Designing a minibinder against a dirigent protein

The target is a dirigent protein from Burkholderiaceae: MNAALAAMIFGASLSPFSSVSWAQNNVMPQQGSATYVAYYLNHVLSTMDMGEKNSGAVIEGFGITRSDNGQKPFDKLSVHCLFFEGARGGQYSETGSCTETDTDGDMIYLTVATDTQTFTGGTGKYKGISGTGTFSGHPLRPPAPGTFAVEVEHKVNWKLK

The starting minibinder: MELTIKVDEDDFLVVNTMGLVMIVAFYEGKTVVVGLPSEDVTFTDEEVDSEDSDMTVEELLEIDPADLTATVAALPDGRVQTVFRKKEEN

Predicted complex (target, then binder):
């Protein structure tokens, strides 16, 4: 029964009681699996050549996510990452930290290790989020010297506590 | 030479940080990705008066980004128009 029915009983005001959900996209499922793609513009802040195919690089990346059919939560998130890429004998690794921010300003926090990601928390709709995922990238044409761009497919499982 | 791309806003992504703009458009079954210095990109909310395209996506992607400009217009109907132009020779 709605507020409109209650108002009719009281005969005073009327208004539909029902708090019809005007922004159903704001209601996040308690858990799920998702595949999404992100486009990253990465700025190489510093590099170190260590000889014999050994190296290190400090990178600040910015991205935006897109999911199939606009499925939440991983559609249109602004991504900001700080990460390190290392090479040892030509074998690359990375470690980093990222935030993903939606259009309401709610955030997801995650860490990155080579090919994997871990959700470590969030704000608002994402408070208490945990989960893990994998990702793989396709290089894109670099937009400028000292940068690289990548299209990255992410496959994640997540839940809210 | 110029190319005009018009797509729904859900098929257009942009990253504009640290003096660079990366444009991603999903156009005619292709993913078009172009990166430019921010000084070579103009953002507007007024439709750009442009002529018929005389450059293909394939030709656009062969042009050095340093030789391109882009104008990105957010249209009232929710579409995004991007006009890529090759800079004049020097």
């Amino acid at each position: 029964m709605n507020a409109a029915l209650a108002a009719m009983i009281f005969g005073a005001s009327l208004s539909p009681f029902s708090s019809v959900s005007w922004a159903q996209n704001n209601v996040m499922p308690q858990q799920g699996s998702a595949t999404y793609v992100a486009y990253y513009l990465n700025h190489v802040l510093s590099t170190m050549d260590m000889g014999e195919k050994n190296s290190g690089a400090v990178i600040e990346g910015f991205g935006i996510t897109r999911s199939d059919n606009g499925q939440k939560p991983f559609d249109k998130l602004s991504v900001h990452c700080l990460f390190f890429e290392g090479a040892r004998g030509g074998q690359y690794s990375e470690t980093g930290s990222c935030t993903e921010t939606d259009t309401d300003g709610d955030m997801i926090y995650l860490t990155v290790a080579t090919d994997t990601q871990t959700f470590t928390g969030g704000t608002g709709k994402y408070k208490g989020i945990s989960g893990t995922g994998t990702f793989s990238g396709h290089p894109l044409r670099p937009p400028a010297p000292g940068t690289f761009a990548v299209e990255v497919e992410h496959k994640v499982n997540w839940k809210l506590k | 030479m110029e190319l005009t791309i018009k797509v729904d806003e859900d098929d257009f992504l942009v990253v504009n940080t640290m003096g660079l703009v990366m444009i991603v458009a999903f156009y005619e079954g292709k993913t078009v990705v172009v990166g430019l210095p921010s000084e070579d990109v103009t953002f507007t909310d007024e439709e750009v008066d442009s002529e018929d395209s005389d450059m293909t996506v394939e030709e656009l992607l062969e042009i050095d980004p340093a030789d391109l400009t882009a104008t990105v217009a957010a249209l009232p109907d929710g579409r995004v128009q991007t006009v890529f132009r090759k800079k004049e020779e020097n």

Every structure and outcome here is a computed prediction, not a measurement.

1. The first candidate carries the binder mutations M18N, F26D and P65D. By the model, it is far less likely to bind than the starting design, our initial reference. In the reference, loop residue Met18 rests on target His43 and Phe62, strand residue Phe26 meets target Tyr39 and Arg66, and loop residue Pro65 grazes the target. The candidate cannot be placed reliably, perhaps because three nonpolar side chains turn polar together.

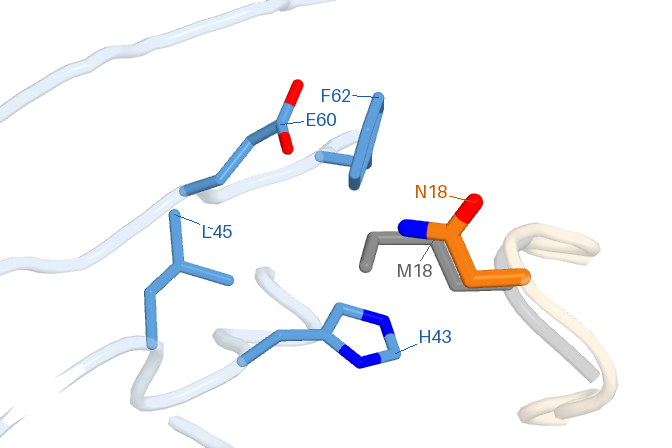
M18N overlaid on the reference pose, with the old side chain gray, the new orange, and target His43, Glu60 and Phe62 blue. In every panel, a dashed line is a polar contact in that particular model; the text follows the consensus of the predictions, so the two can differ.

2. V15L, M18L and L61Q leave predicted binding about unchanged, so the reference stays. On binder strand 2, Leu15 trades target Leu41 for Ile64. Leu18 keeps methionine's partners, and helix residue 61 still hydrogen-bonds to target Arg141 through its backbone, which glutamine can do as well as leucine.

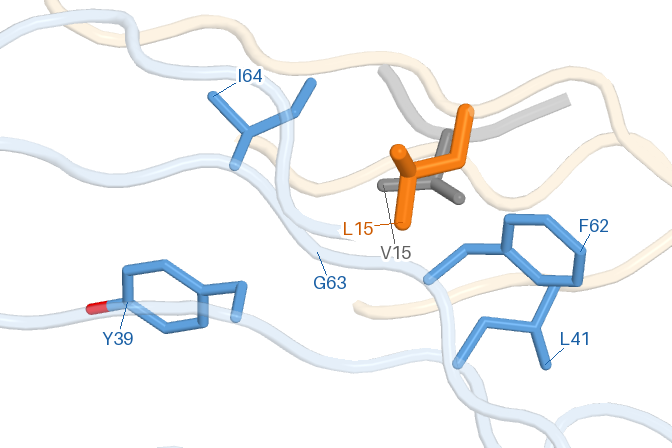
V15L beside target Leu41, Phe62 and Ile64.

3. With D11Q and L20Y, the binder is predicted to bind more weakly. Neutral Gln11 gives up a salt bridge from the binder's loop to target Arg66. On strand 3, Tyr20 gains target Pro143 but loses Leu41, and the binder shifts. Either mutation could be responsible.

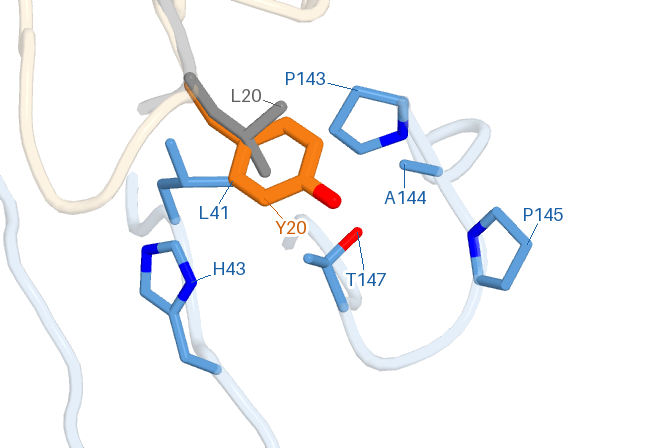
L20Y among target Leu41, His43 and Pro143.

4. L20W and L61W make binding far less likely, by the model. Trp61 adds packing against target Arg141, but Trp20 loses target Leu41 and Thr147, and binder Val15 also leaves Leu41. The indole may be too bulky for the space Leu20 fills.

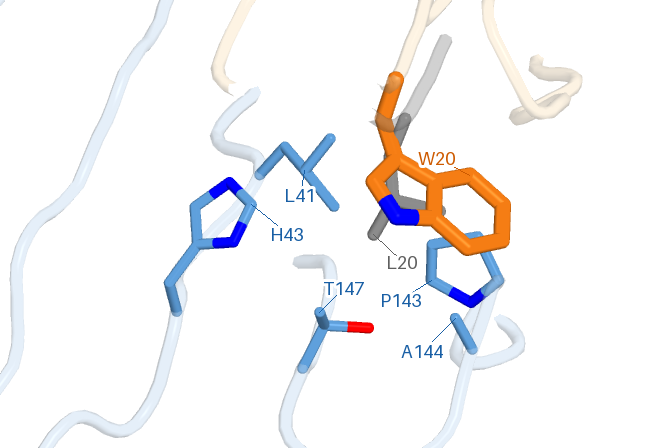
L20W with target Leu41, His43 and Thr147.

5. The candidate with M18G and G35P is predicted to bind more weakly. Pro35, on strand 4, settles against target Pro143, while Gly18 has no side chain to reach target His43 and Phe62. That loss plausibly outweighs the gain.

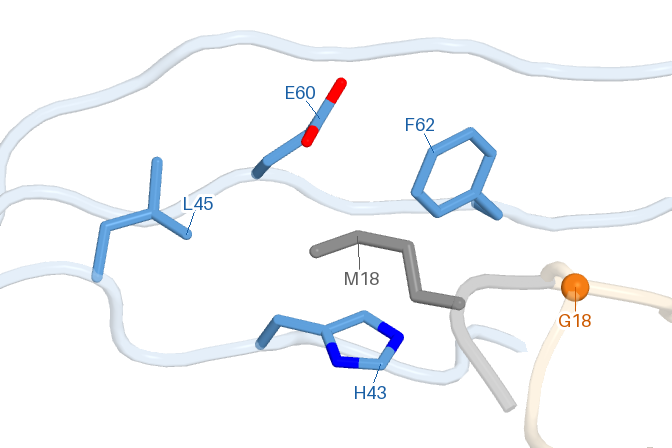
M18G near target His43 and Phe62.

6. D11V with L36V is far less likely to bind, by the model, which finds no dependable binding arrangement. Leu36, on strand 4, has no stable target partner in the reference. Suspicion therefore falls on losing Asp11's charge pairing with target Arg66, though neither mutation is tested alone.

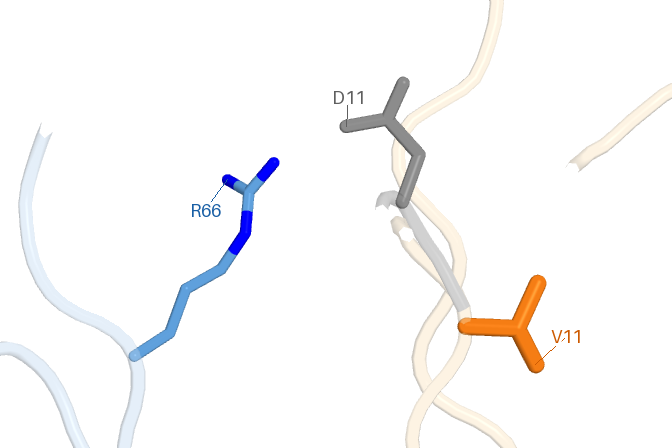
D11V overlaid on the reference pose, beside target Arg66.

7. V14L and M18K give a candidate predicted to bind more tightly, and it becomes the reference. Lys18 keeps the packing against target His43 and Phe62 and adds a salt bridge to target Glu60. Lysine suits such a site, offering a hydrocarbon stem to the rings and a positive tip to the acid. This is the likelier explanation, since strand position 14 makes no lasting target contact before or after.

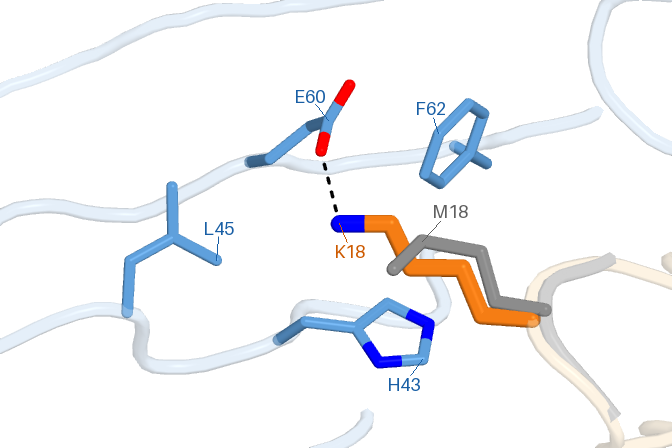
M18K with target His43, Glu60 and Phe62, the old binder overlaid on the new pose.

8. After K18A and E62N, predicted binding is weaker. Ala18 still touches target His43 but loses Phe62 and the Glu60 salt bridge. Binder helix position 62 only brushes target Arg141 either way, which points to the missing lysine as the main cost.

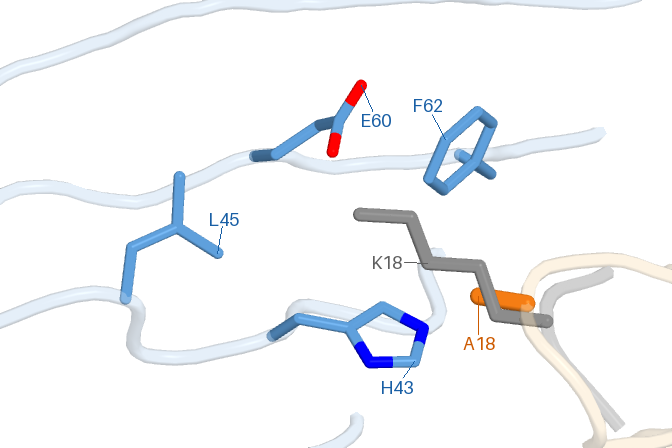
K18A facing target His43, Glu60 and Phe62.

9. The model rates T17L, I63L and A73Y together as far less likely to bind. In the reference, Thr17 on strand 2 lies against target Phe62, the loop backbone at Ile63 hydrogen-bonds to target Arg141, and Ala73 on strand 6 has no regular target contact. Larger side chains might crowd the interface or the fold, but without a trustworthy pose the cause stays open.

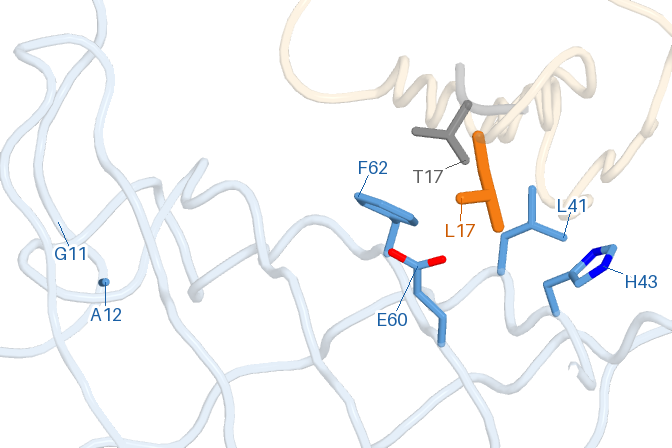
T17L near target Leu41, His43 and Phe62.

10. E9Q and E62D make little difference to predicted binding and are not kept. Binder loop position 9 loses a faint contact with target Lys76, and position 62 stays at the fringe of target Arg141. Although the binder shifts, neither glutamate seems essential here.

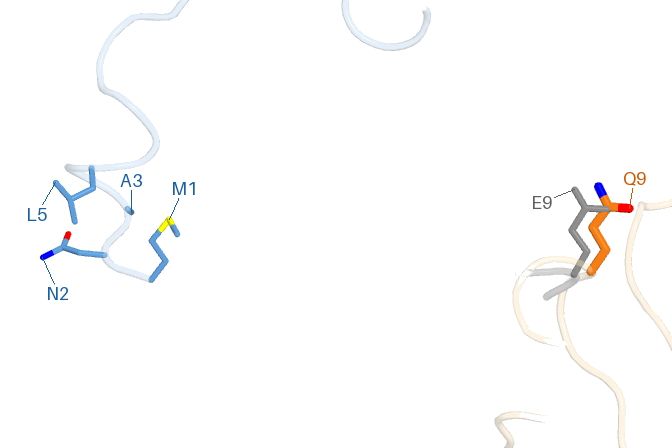
E9Q with target Met1, Asn2, Ala3 and Leu5.

11. With E9V and R79I, the candidate is expected to bind about as tightly as the reference, which stands. Val9 skims target Lys76 just as glutamate does, and position 79, on strand 7, remains without a steady target partner. Both charges appear dispensable.

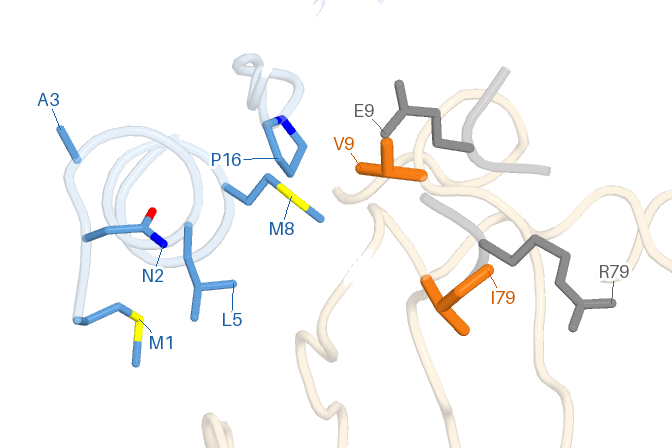
E9V and R79I with target Met1, Leu5, Met8 and Pro16.

12. Combining E9Q, V15L and V33T yields tighter predicted binding, and all three enter the reference. Gln9 lets go of target Lys76, and Leu15 keeps target Leu41, Gly63 and Ile64 but loses Phe62. On strand 4, Thr33 only grazes target Leu140, against which valine packs. Elsewhere, binder Leu20 exchanges target Ala144 for Pro143 and Thr147. These mixed changes do not clearly explain the gain.

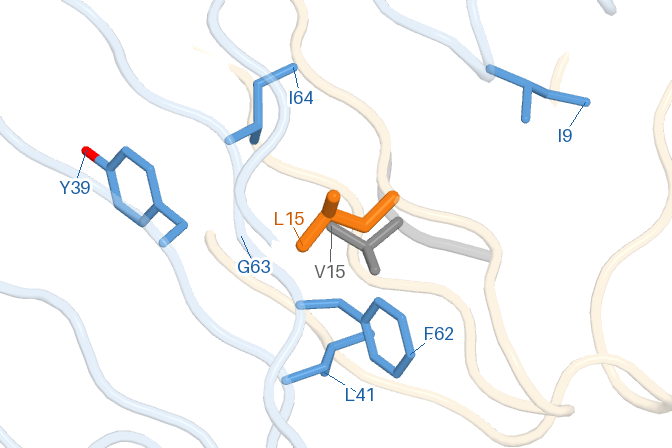
V15L among target Leu41, Phe62, Gly63 and Ile64.

13. A candidate bearing L20F, L36F and L61D is predicted to bind far more weakly. Phe36 remains marginal to target Pro143, and Asp61 retains the backbone hydrogen bond to target Arg141. Phe20, however, gains target Ala144 while losing Leu41, Pro143 and Thr147. All three aromatic replacements at position 20 lose target Leu41, suggesting a poor fit for rings, though each comes with other mutations.

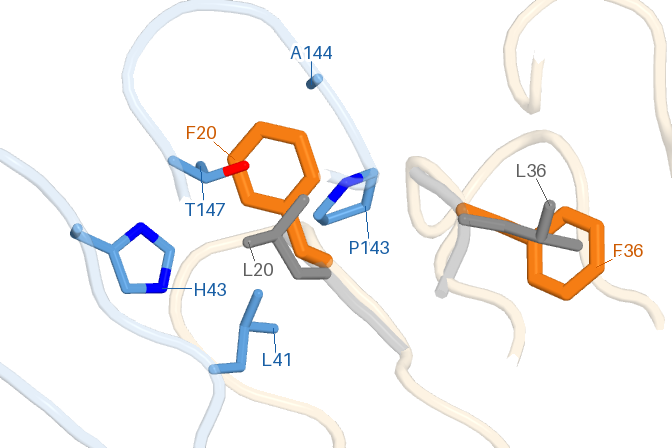
L20F and L36F with target Leu41, His43, Pro143 and Thr147.

14. For L13F and L61M, the prediction is much weaker binding. On strand 2, Phe13 keeps target Ile64, Arg66 and Lys76 but loses Tyr39. Met61 no longer makes the backbone hydrogen bond to target Arg141. Either loss could matter, and the second suggests that even backbone contacts depend on the side chains around them.

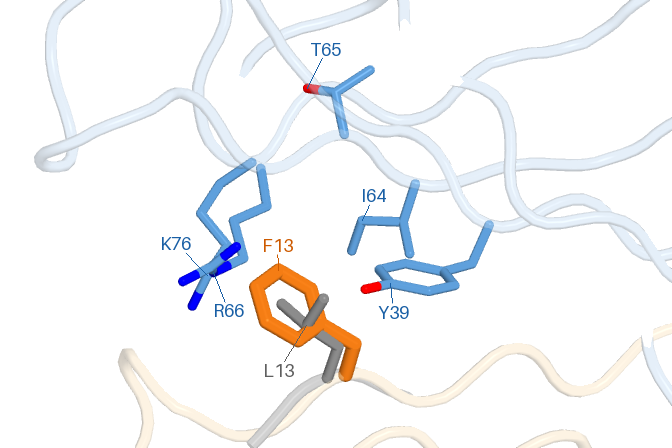
L13F beside target Tyr39, Ile64, Arg66 and Lys76.

15. With T17V and G35A, the binder is predicted to bind more tightly and becomes the reference. Val17 replaces a hydroxyl with a methyl while staying against target Phe62. Ala35 turns a glancing contact with target Pro143 into packing, and binder Pro37 joins it there. Small nonpolar additions appear to suit these rings, although the two contributions cannot be separated.

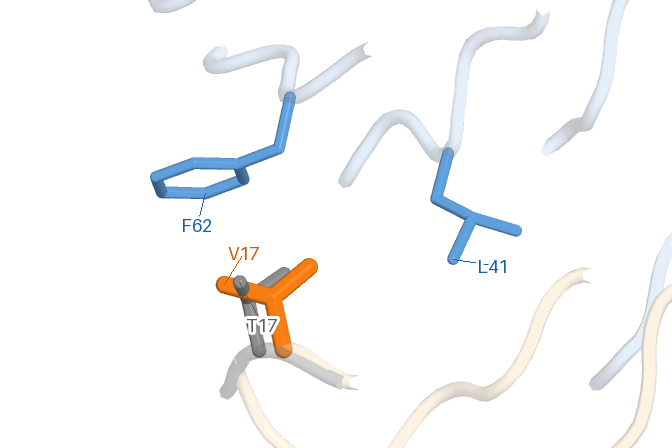
T17V beside target Leu41 and Phe62.

16. V17T, V21W and D64W leave the candidate far less likely to bind, by the model. Thr17 touches target Leu41 as well as Phe62, Trp21 on strand 3 hardly reaches Leu41, and loop residue Trp64 gains packing against target Arg141 and Pro142. Yet the binder shifts, losing contacts from its Thr33, Pro37 and Glu62 to target Tyr39, Pro143 and Arg141, respectively. The tryptophans' bulk may disturb the wider fit.

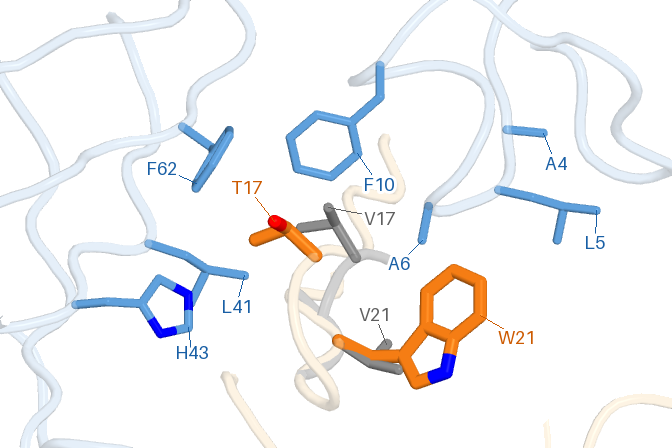
V17T and V21W with target Leu41, His43 and Phe62, the old binder overlaid on the new pose.

The best design is candidate 15, carrying E9Q, V14L, V15L, T17V, M18K, V33T and G35A. It is predicted to bind far more tightly than the starting design, with a confidently modelled interface.

Its sequence: MELTIKVDQDDFLLLNVKGLVMIVAFYEGKTVTVALPSEDVTFTDEEVDSEDSDMTVEELLEIDPADLTATVAALPDGRVQTVFRKKEEN

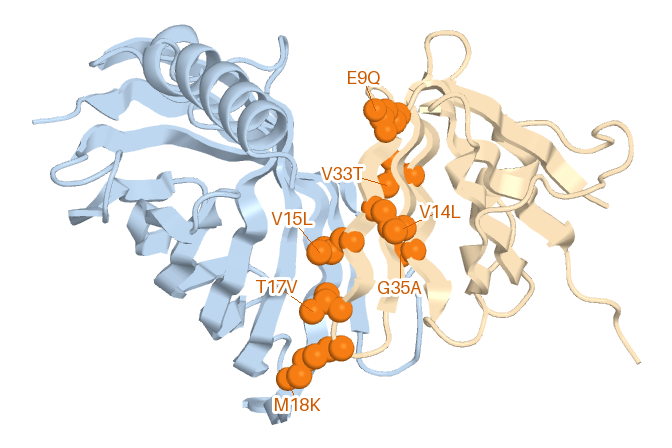
The final complex, with the target pale blue, the binder pale orange and side chains that differ from the start as orange spheres.

The predictions favor a binder that lays mostly aliphatic side chains across target Tyr39, Leu41, His43 and Phe62. Binder Leu13, Leu15, Val17, Leu20, Met22 and Val24 supply that surface, while compact Ala35 and Pro37 meet target Pro143. Around it, they favor complementary polar contacts: lysine at binder position 18 for target Glu60, aspartate at 11 for target Arg66, and backbone hydrogen bonds from 61 and 62 to target Arg141, which also pairs with binder Glu62's charge.

They disfavor aromatic rings at binder positions 13 and 20, short side chains at 18, loss of the charge at 11, and tryptophans at 21 and 64 together. Because every candidate combines mutations, each single-position preference remains an inference.